# A minibinder against a putrescine-binding protein

The target was a periplasmic putrescine-binding protein from Pseudomonadota. Its site comprised helical surfaces around Leu68, Arg86 to Ala90, and Ala346 to Arg350, with neighbouring loops. All structures and binding outcomes here were computed, and none was measured.

Target sequence: MKRQTGLLAIVTGSLFAGPIAATAEELSIYNWADYFGETTVSDYEAETGTDVTLDYFDSNEVLETKLLTGASGYDVVFPAASNAQREFQAGALHPIDPSRLSNYGNLNPDILTSLDAIPGGRELGVPYTWGTIGLAYNVAMIEERLGTDTITSWDVLFDPEIAGKLADCGIAVLDSPIEMVSVALNYLGADPYSNDREDLDKVRDLYTAVSPSIRYFHNQKASTDLPSGDVCLSVMYSGDAGIAQARAMEAESGVDILYSIPTEGTLMWIDLMAIPVDAKRVDDAYRFLDYMLRPEVIADVSNYVYFANANKAADAFVDEAILTDPGIYPDEATLGRLFPDLSVGAKTLRNRNRLWTSVKSGT

Starting binder, 70 residues: MKTLTPKEALALLEFMQDKYGEEMDDDGNFKDTTFEVDGRTFNFSADTVREIIKAIKENKLYEFVKKEIA

Backbone model:
Amino acid sequence: MKRQTGLLAIVTGSLFAGPIAATAEELSIYNWADYFGETTVSDYEAETGTDVTLDYFDSNEVLETKLLTGASGYDVVFPAASNAQREFQAGALHPIDPSRLSNYGNLNPDILTSLDAIPGGRELGVPYTWGTIGLAYNVAMIEERLGTDTITSWDVLFDPEIAGKLADCGIAVLDSPIEMVSVALNYLGADPYSNDREDLDKVRDLYTAVSPSIRYFHNQKASTDLPSGDVCLSVMYSGDAGIAQARAMEAESGVDILYSIPTEGTLMWIDLMAIPVDAKRVDDAYRFLDYMLRPEVIADVSNYVYFANANKAADAFVDEAILTDPGIYPDEATLGRLFPDLSVGAKTLRNRNRLWTSVKSGT
Amino acid sequence: MKTLTPKEALALLEFMQDKYGEEMDDDGNFKDTTFEVDGRTFNFSADTVREIIKAIKENKLYEFVKKEIA
């Protein structure tokens, strides 16, 4: 027995609204693997009815190559700010208009000030996460060899006498020539952006002197090898150290992993949400960016990936253990010793790559 | 005159940095310049080179990507 026309009219109204909402939006996103919260995208789809296609890249170079075609196929991408600077100059990015983002005021003013070190930096993209590179370590293995459970200096990598005490357990270093040369320059008291031959020669000599203690160069392996004890010290991105500690806890091994921002200072990086120049869904892209600017939404990301987000209002929702970790959320004095990760010129890039090849070969 | 692609614009940025140094000093005497990329040839007058260098220093090279250059 069928329902009356009154119920049918209500159902028809709902069906009409539903199909219109379902046809409104599609969105293509290109991000790093494991760089959203567990439900970040699915919650957005449920709220808006948007059909999100999510693809992954594994380096800024892969993303940049795609963007430079002018036909990336994406509406939202996640470049490092230093790469975005080059891509924006090349006309591969849509200039961000902050007035289209109702939640823009949630952003941390200190992070926006750091982004302003890049000319036109706020037009490149919206700050997503930020952090450092520093020293992650297996606490017990370091205490056994160095007599302390606390690392405060780059000396454990760059002083051959100290690094030599770690040769049997091994040191991992990032395979990131721009960043690792800048860290070494800063340690030497030089300009972290120097292309001076004498400065670069000193950096090569510094790494050569400690090469017997370096087990390998890799950007990701230490997240597994540090908790397993296959290495005892690694240069790491700040969030990857948190993942390494979480893996140690999950294994119930009794292994403790800590991350130190050394007192000599280090680089600070910012990852952005950006809109490619070929984006087909610019309005939908801005809606997604504004969704990611909600304090509770971006806090879920930080709680999952262990990277500091760029949203000041998000502090209320970030897990206390993360928010109070000075390796993830450093104090003001430590922030003052950070130098921004900037785009270097083509000549500087070639010289650093040549140096790094020499370092990795042991010559 | 055709517009630059993003890839060609990045190559142009790198070319100008190599030719005029990474700081791109304002006091340089700019000259007529030939730029080649991916089989395309661009012949810039000294005045056009000055405009390109200014755009690079202002982080606005993308304006040359969007603009038809006569």

## Helix 1 and the start of helix 3

The first mutant, Leu13→Phe with Glu14→Phe, was predicted to shift binding very unfavorably. On binder helix 1, Leu13 had grazed the target's Gln89, and Glu14 had rested against Ala346. The mutant could not be placed reliably, so any crowding by the rings remained conjecture.

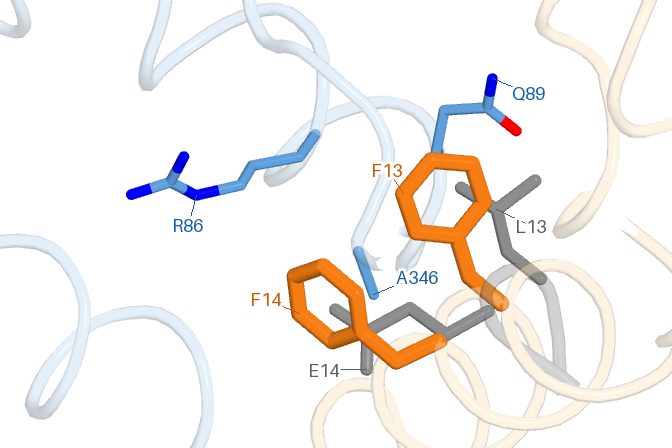
Leu13→Phe and Glu14→Phe near target Arg86, Gln89 and Ala346, with old side chains gray, new ones orange and target residues blue. These views use one predicted model apiece and draw its polar contacts as dashes; the description keeps to bonds found in a majority of the models.

Tyr62→Asp was likely, by prediction, to be very detrimental. On helix 3, Tyr62 had leaned on target Phe88 and shared a main-chain hydrogen bond with Gln89. No dependable pose emerged, plausibly because a short, charged side chain could not replace the ring's packing.

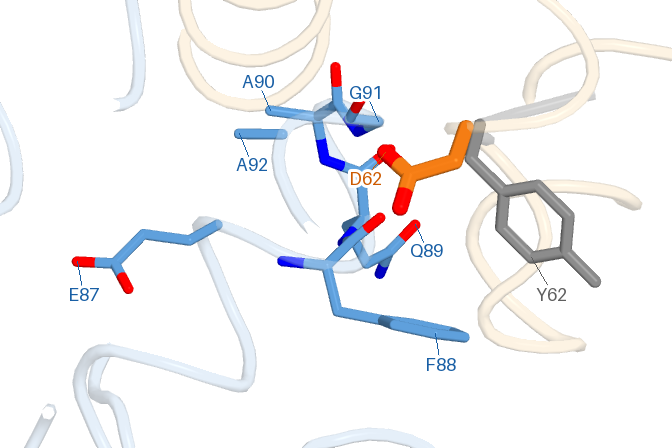
Tyr62→Asp, overlaid on the earlier pose, beside target Phe88 and Gln89.

The Leu10→Met, Tyr62→Met mutant probably bound far worse, as modelled. Leu10 had lain against target Leu68 and Arg86. Both replacements were hydrophobic, but position 62 again lost its ring. With the complex uncertain, this pair alone could not apportion blame.

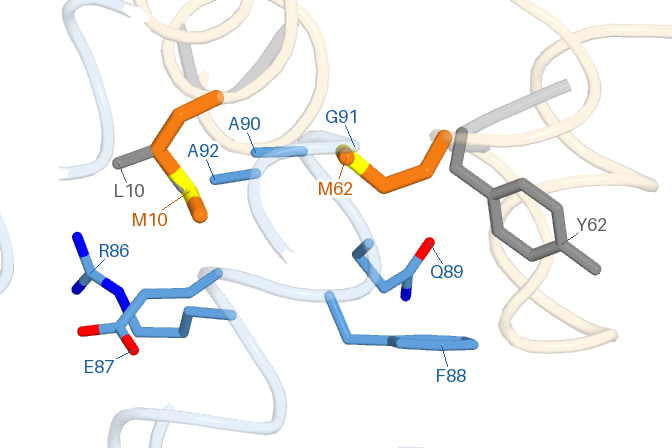
Leu10→Met and Tyr62→Met on the earlier pose, near target Arg86, Phe88 and Gln89.

Leu13→Ser with Gln17→Tyr moved predicted binding unfavorably. Both helix 1 residues had only brushed the target, Leu13 at Gln89 and Gln17 at Gly345 and Ala346. Such light contacts did not explain why the pose became unreliable.

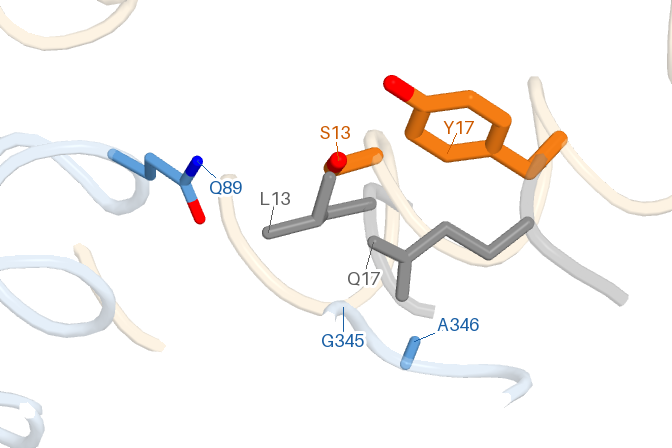
Leu13→Ser and Gln17→Tyr near target Gln89, Gly345 and Ala346.

Asp18→Glu with Leu61→Tyr was expected to be strongly detrimental. Asp18 on helix 1 had formed a salt bridge with target Arg350, while Leu61 on helix 3 had touched Gln89. Glutamate kept the charge but lengthened its reach, and tyrosine added bulk. Either might have caused the uncertain docking.

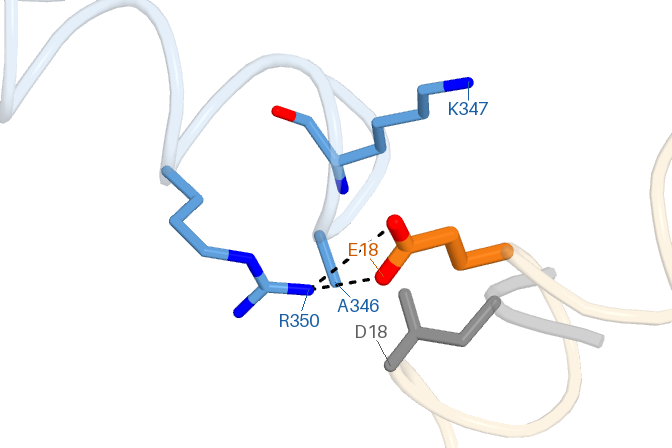
Asp18→Glu beside target Ala346, Lys347 and Arg350.

## The loops and neighbouring helices

The Lys7→Leu, Glu22→Tyr mutant was predicted to bind much worse. Lys7 on helix 1 had bonded to target Leu68 through its backbone, which leucine could also offer. Glu22, in a loop, had hydrogen-bonded to the side chain and backbone of Thr348. Losing that carboxylate seemed the likelier reason no clear pose remained, though it was never tested alone.

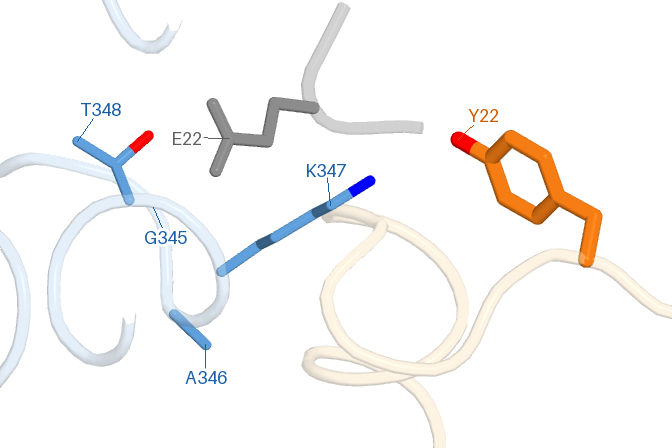
Glu22→Tyr on the earlier pose, beside target Gly345 to Thr348.

Gln17→Tyr with Asn59→Asp shifted computed binding sharply for the worse, leaving no trustworthy complex. The binder's loop residue Asn59 had hydrogen-bonded to target Gln89 and the backbone of Pro119. Aspartate lacks the amide's ability to donate such bonds, although the tyrosine could also have contributed.

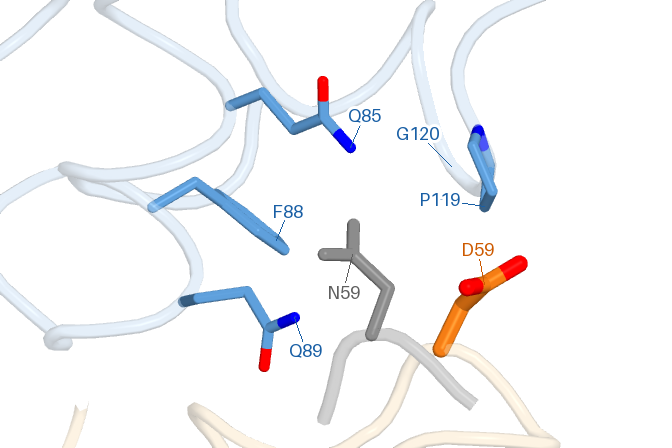
Asn59→Asp on the earlier pose, near target Gln89 and Pro119.

Ile56→Glu with Val65→Ser was predicted to be detrimental. Ile56 on helix 2 had bonded through its backbone to target Gln89, and Val65 on helix 3 had skimmed Ala90. The mutant's placement was unclear; polar replacements may have loosened the binder's own helical packing.

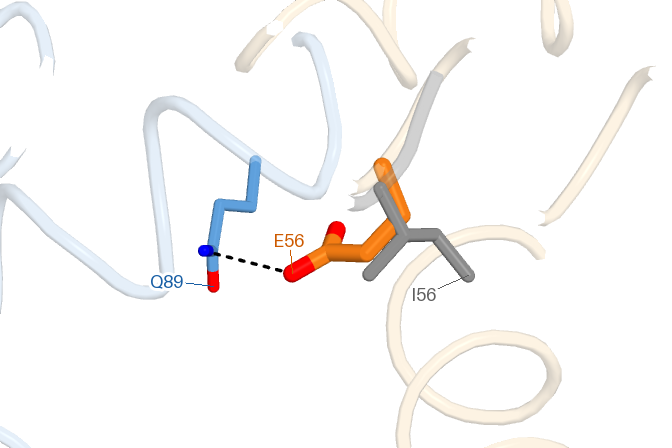
Ile56→Glu beside target Gln89.

## The surface around Leu68 and Ala90

The Ala9→Thr, Ile56→Val mutant probably bound better, as modelled, and became the best design so far. Thr9 on helix 1 sat against target Ala90, as alanine had. Val56 lost the backbone bond and only brushed Gln89, but the binder's Lys60 gained a backbone bond to Gln89 and a salt bridge with Glu123. This suggested that the loop had resettled, though neither change could be credited alone.

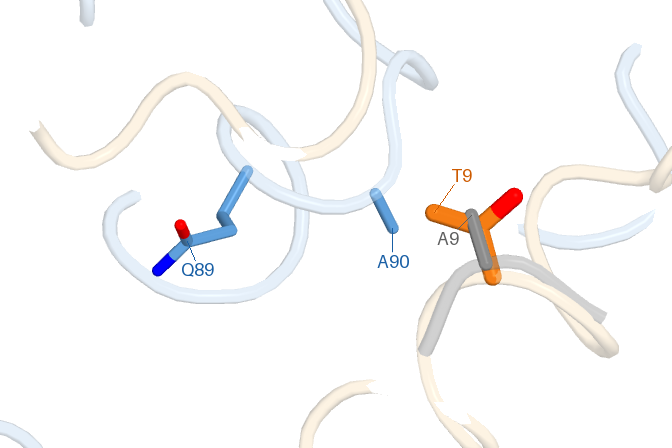
Ala9→Thr beside target Gln89 and Ala90.

Pro6→Lys with Asn59→Asp, placed in that design, shifted predicted binding very unfavorably. Pro6 on helix 1 had nestled among target Leu68, Gly70 and Ala90 to Ala92, and Asn59 still bonded to Gln89. No reliable pose survived. A long, charged lysine seemed ill suited to that patch, but the aspartate was again a suspect.

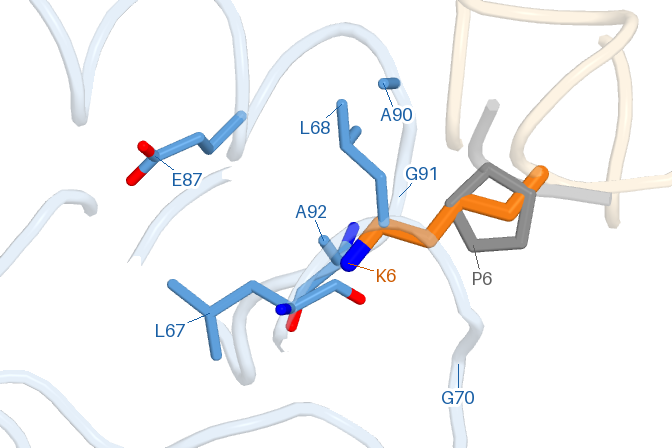
Pro6→Lys on the earlier pose, near target Leu68, Gly70 and Ala90 to Ala92.

Leu10→Val was expected to be highly detrimental relative to the best design so far. Leucine had spanned target Leu68 and Arg86, whereas the mutant found no convincing placement. Valine, shorter and less comfortable in a helix, probably could not fill that space.

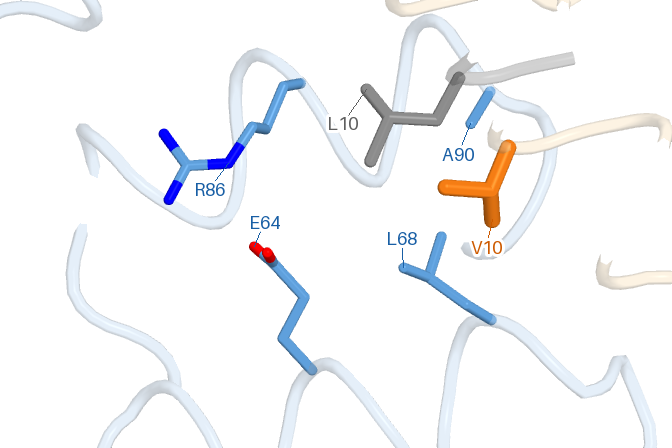
Leu10→Val on the earlier pose, near target Leu68, Arg86 and Ala90.

The Leu10→Met, Ile69→Phe mutant was predicted to bind better, and both changes were kept. Met10 retained target Leu68 and Arg86 and also reached Ala90, as a longer, flexible side chain might. Position 69 on helix 3 made no lasting target contact before or after, but could have acted through the fold. The binder's Lys60 lost its backbone bond to Gln89. In hindsight, Tyr62→Met looked the likelier liability in the earlier methionine pair.

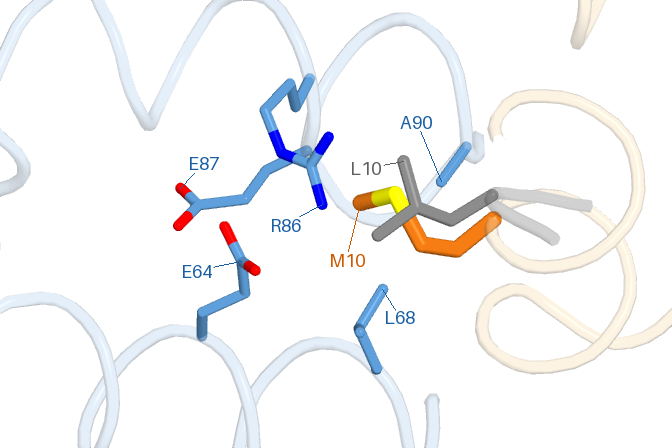
Leu10→Met among target Leu68, Arg86 and Ala90.

Met10→Arg with Tyr62→Gly pushed computed binding far below the best design so far, and the pose was unresolved. Arginine put a positive charge where methionine had met target Arg86, inviting repulsion. Glycine removed the ring that now lay against Phe88, Gln89 and Gly91. Either could have sufficed.

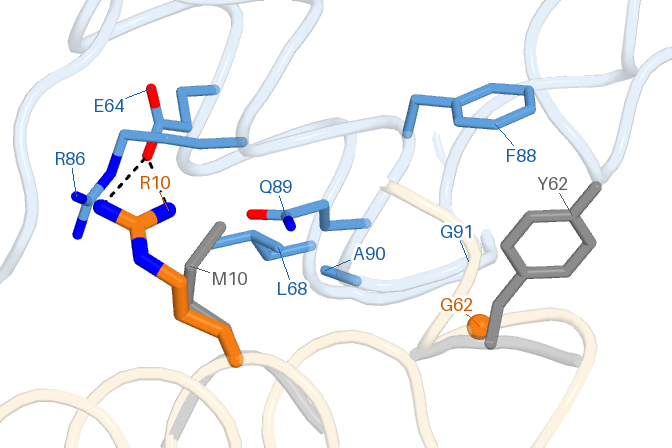
Met10→Arg and Tyr62→Gly near target Leu68, Arg86 and Phe88.

## The edge beside Gly345 and Ala346

Gln17→Glu was predicted to be beneficial and was carried forward. By then, Gln17 had settled against target Gly345 and hydrogen-bonded to the backbone of Ala346. Glutamate preserved both interactions and added a salt bridge with Arg86, while the binder's Pro6 regained contact with Gly91. Adding a complementary charge with almost no change in shape was the likeliest explanation.

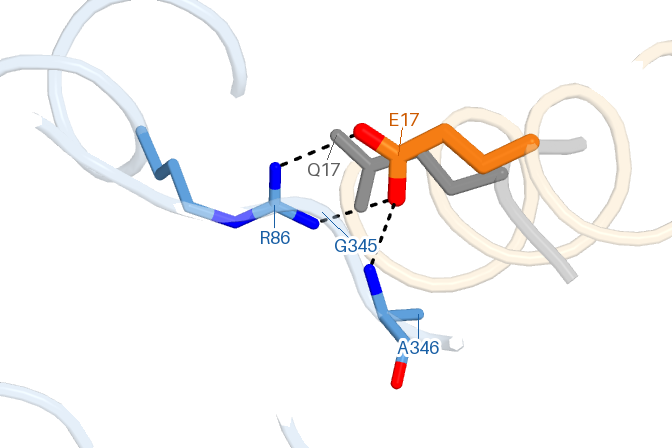
Gln17→Glu beside target Arg86, Gly345 and Ala346.

## The assembled interface

That mutant was the best overall, carrying Ala9→Thr, Leu10→Met, Gln17→Glu, Ile56→Val and Ile69→Phe. Its interface was modelled confidently, and its predicted binding was far better than the starting design's.

Final binder: MKTLTPKETMALLEFMEDKYGEEMDDDGNFKDTTFEVDGRTFNFSADTVREIIKAVKENKLYEFVKKEFA

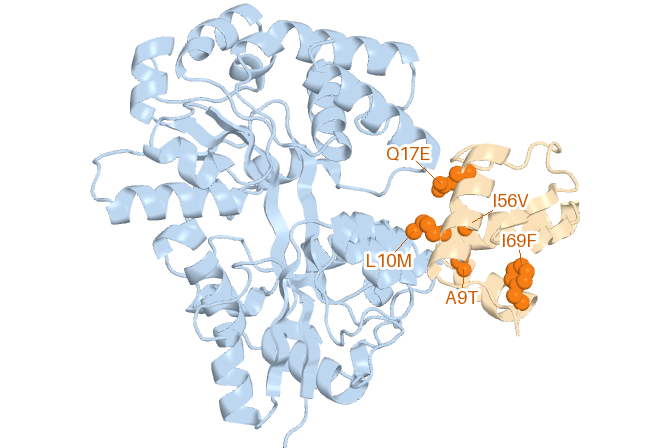
The final complex, with the target pale blue, the binder pale orange and side chains differing from the start as orange spheres.

The predictions favored a long, uncharged side chain at binder position 10, leucine or methionine, across target Leu68 and Arg86. They favored an aromatic ring at 62 against Phe88, since every replacement of Tyr62 fared badly, and glutamate at 17 facing Arg86.

The favored design also kept compact Pro6 and Thr9 on the patch from Leu68 to Ala92, acidic Asp18 and Glu22 at Arg350 and Thr348, the Asn59 amide at Gln89, and positive Lys60 at Glu123. None of these was tested alone.

The predictions argued most directly against valine at 10 and aspartate at 62. On the weaker evidence of paired changes, they also discouraged new aromatics at 13, 14, 17, 22 or 61, positive charge at 6 or 10, and acids at 56 or 59.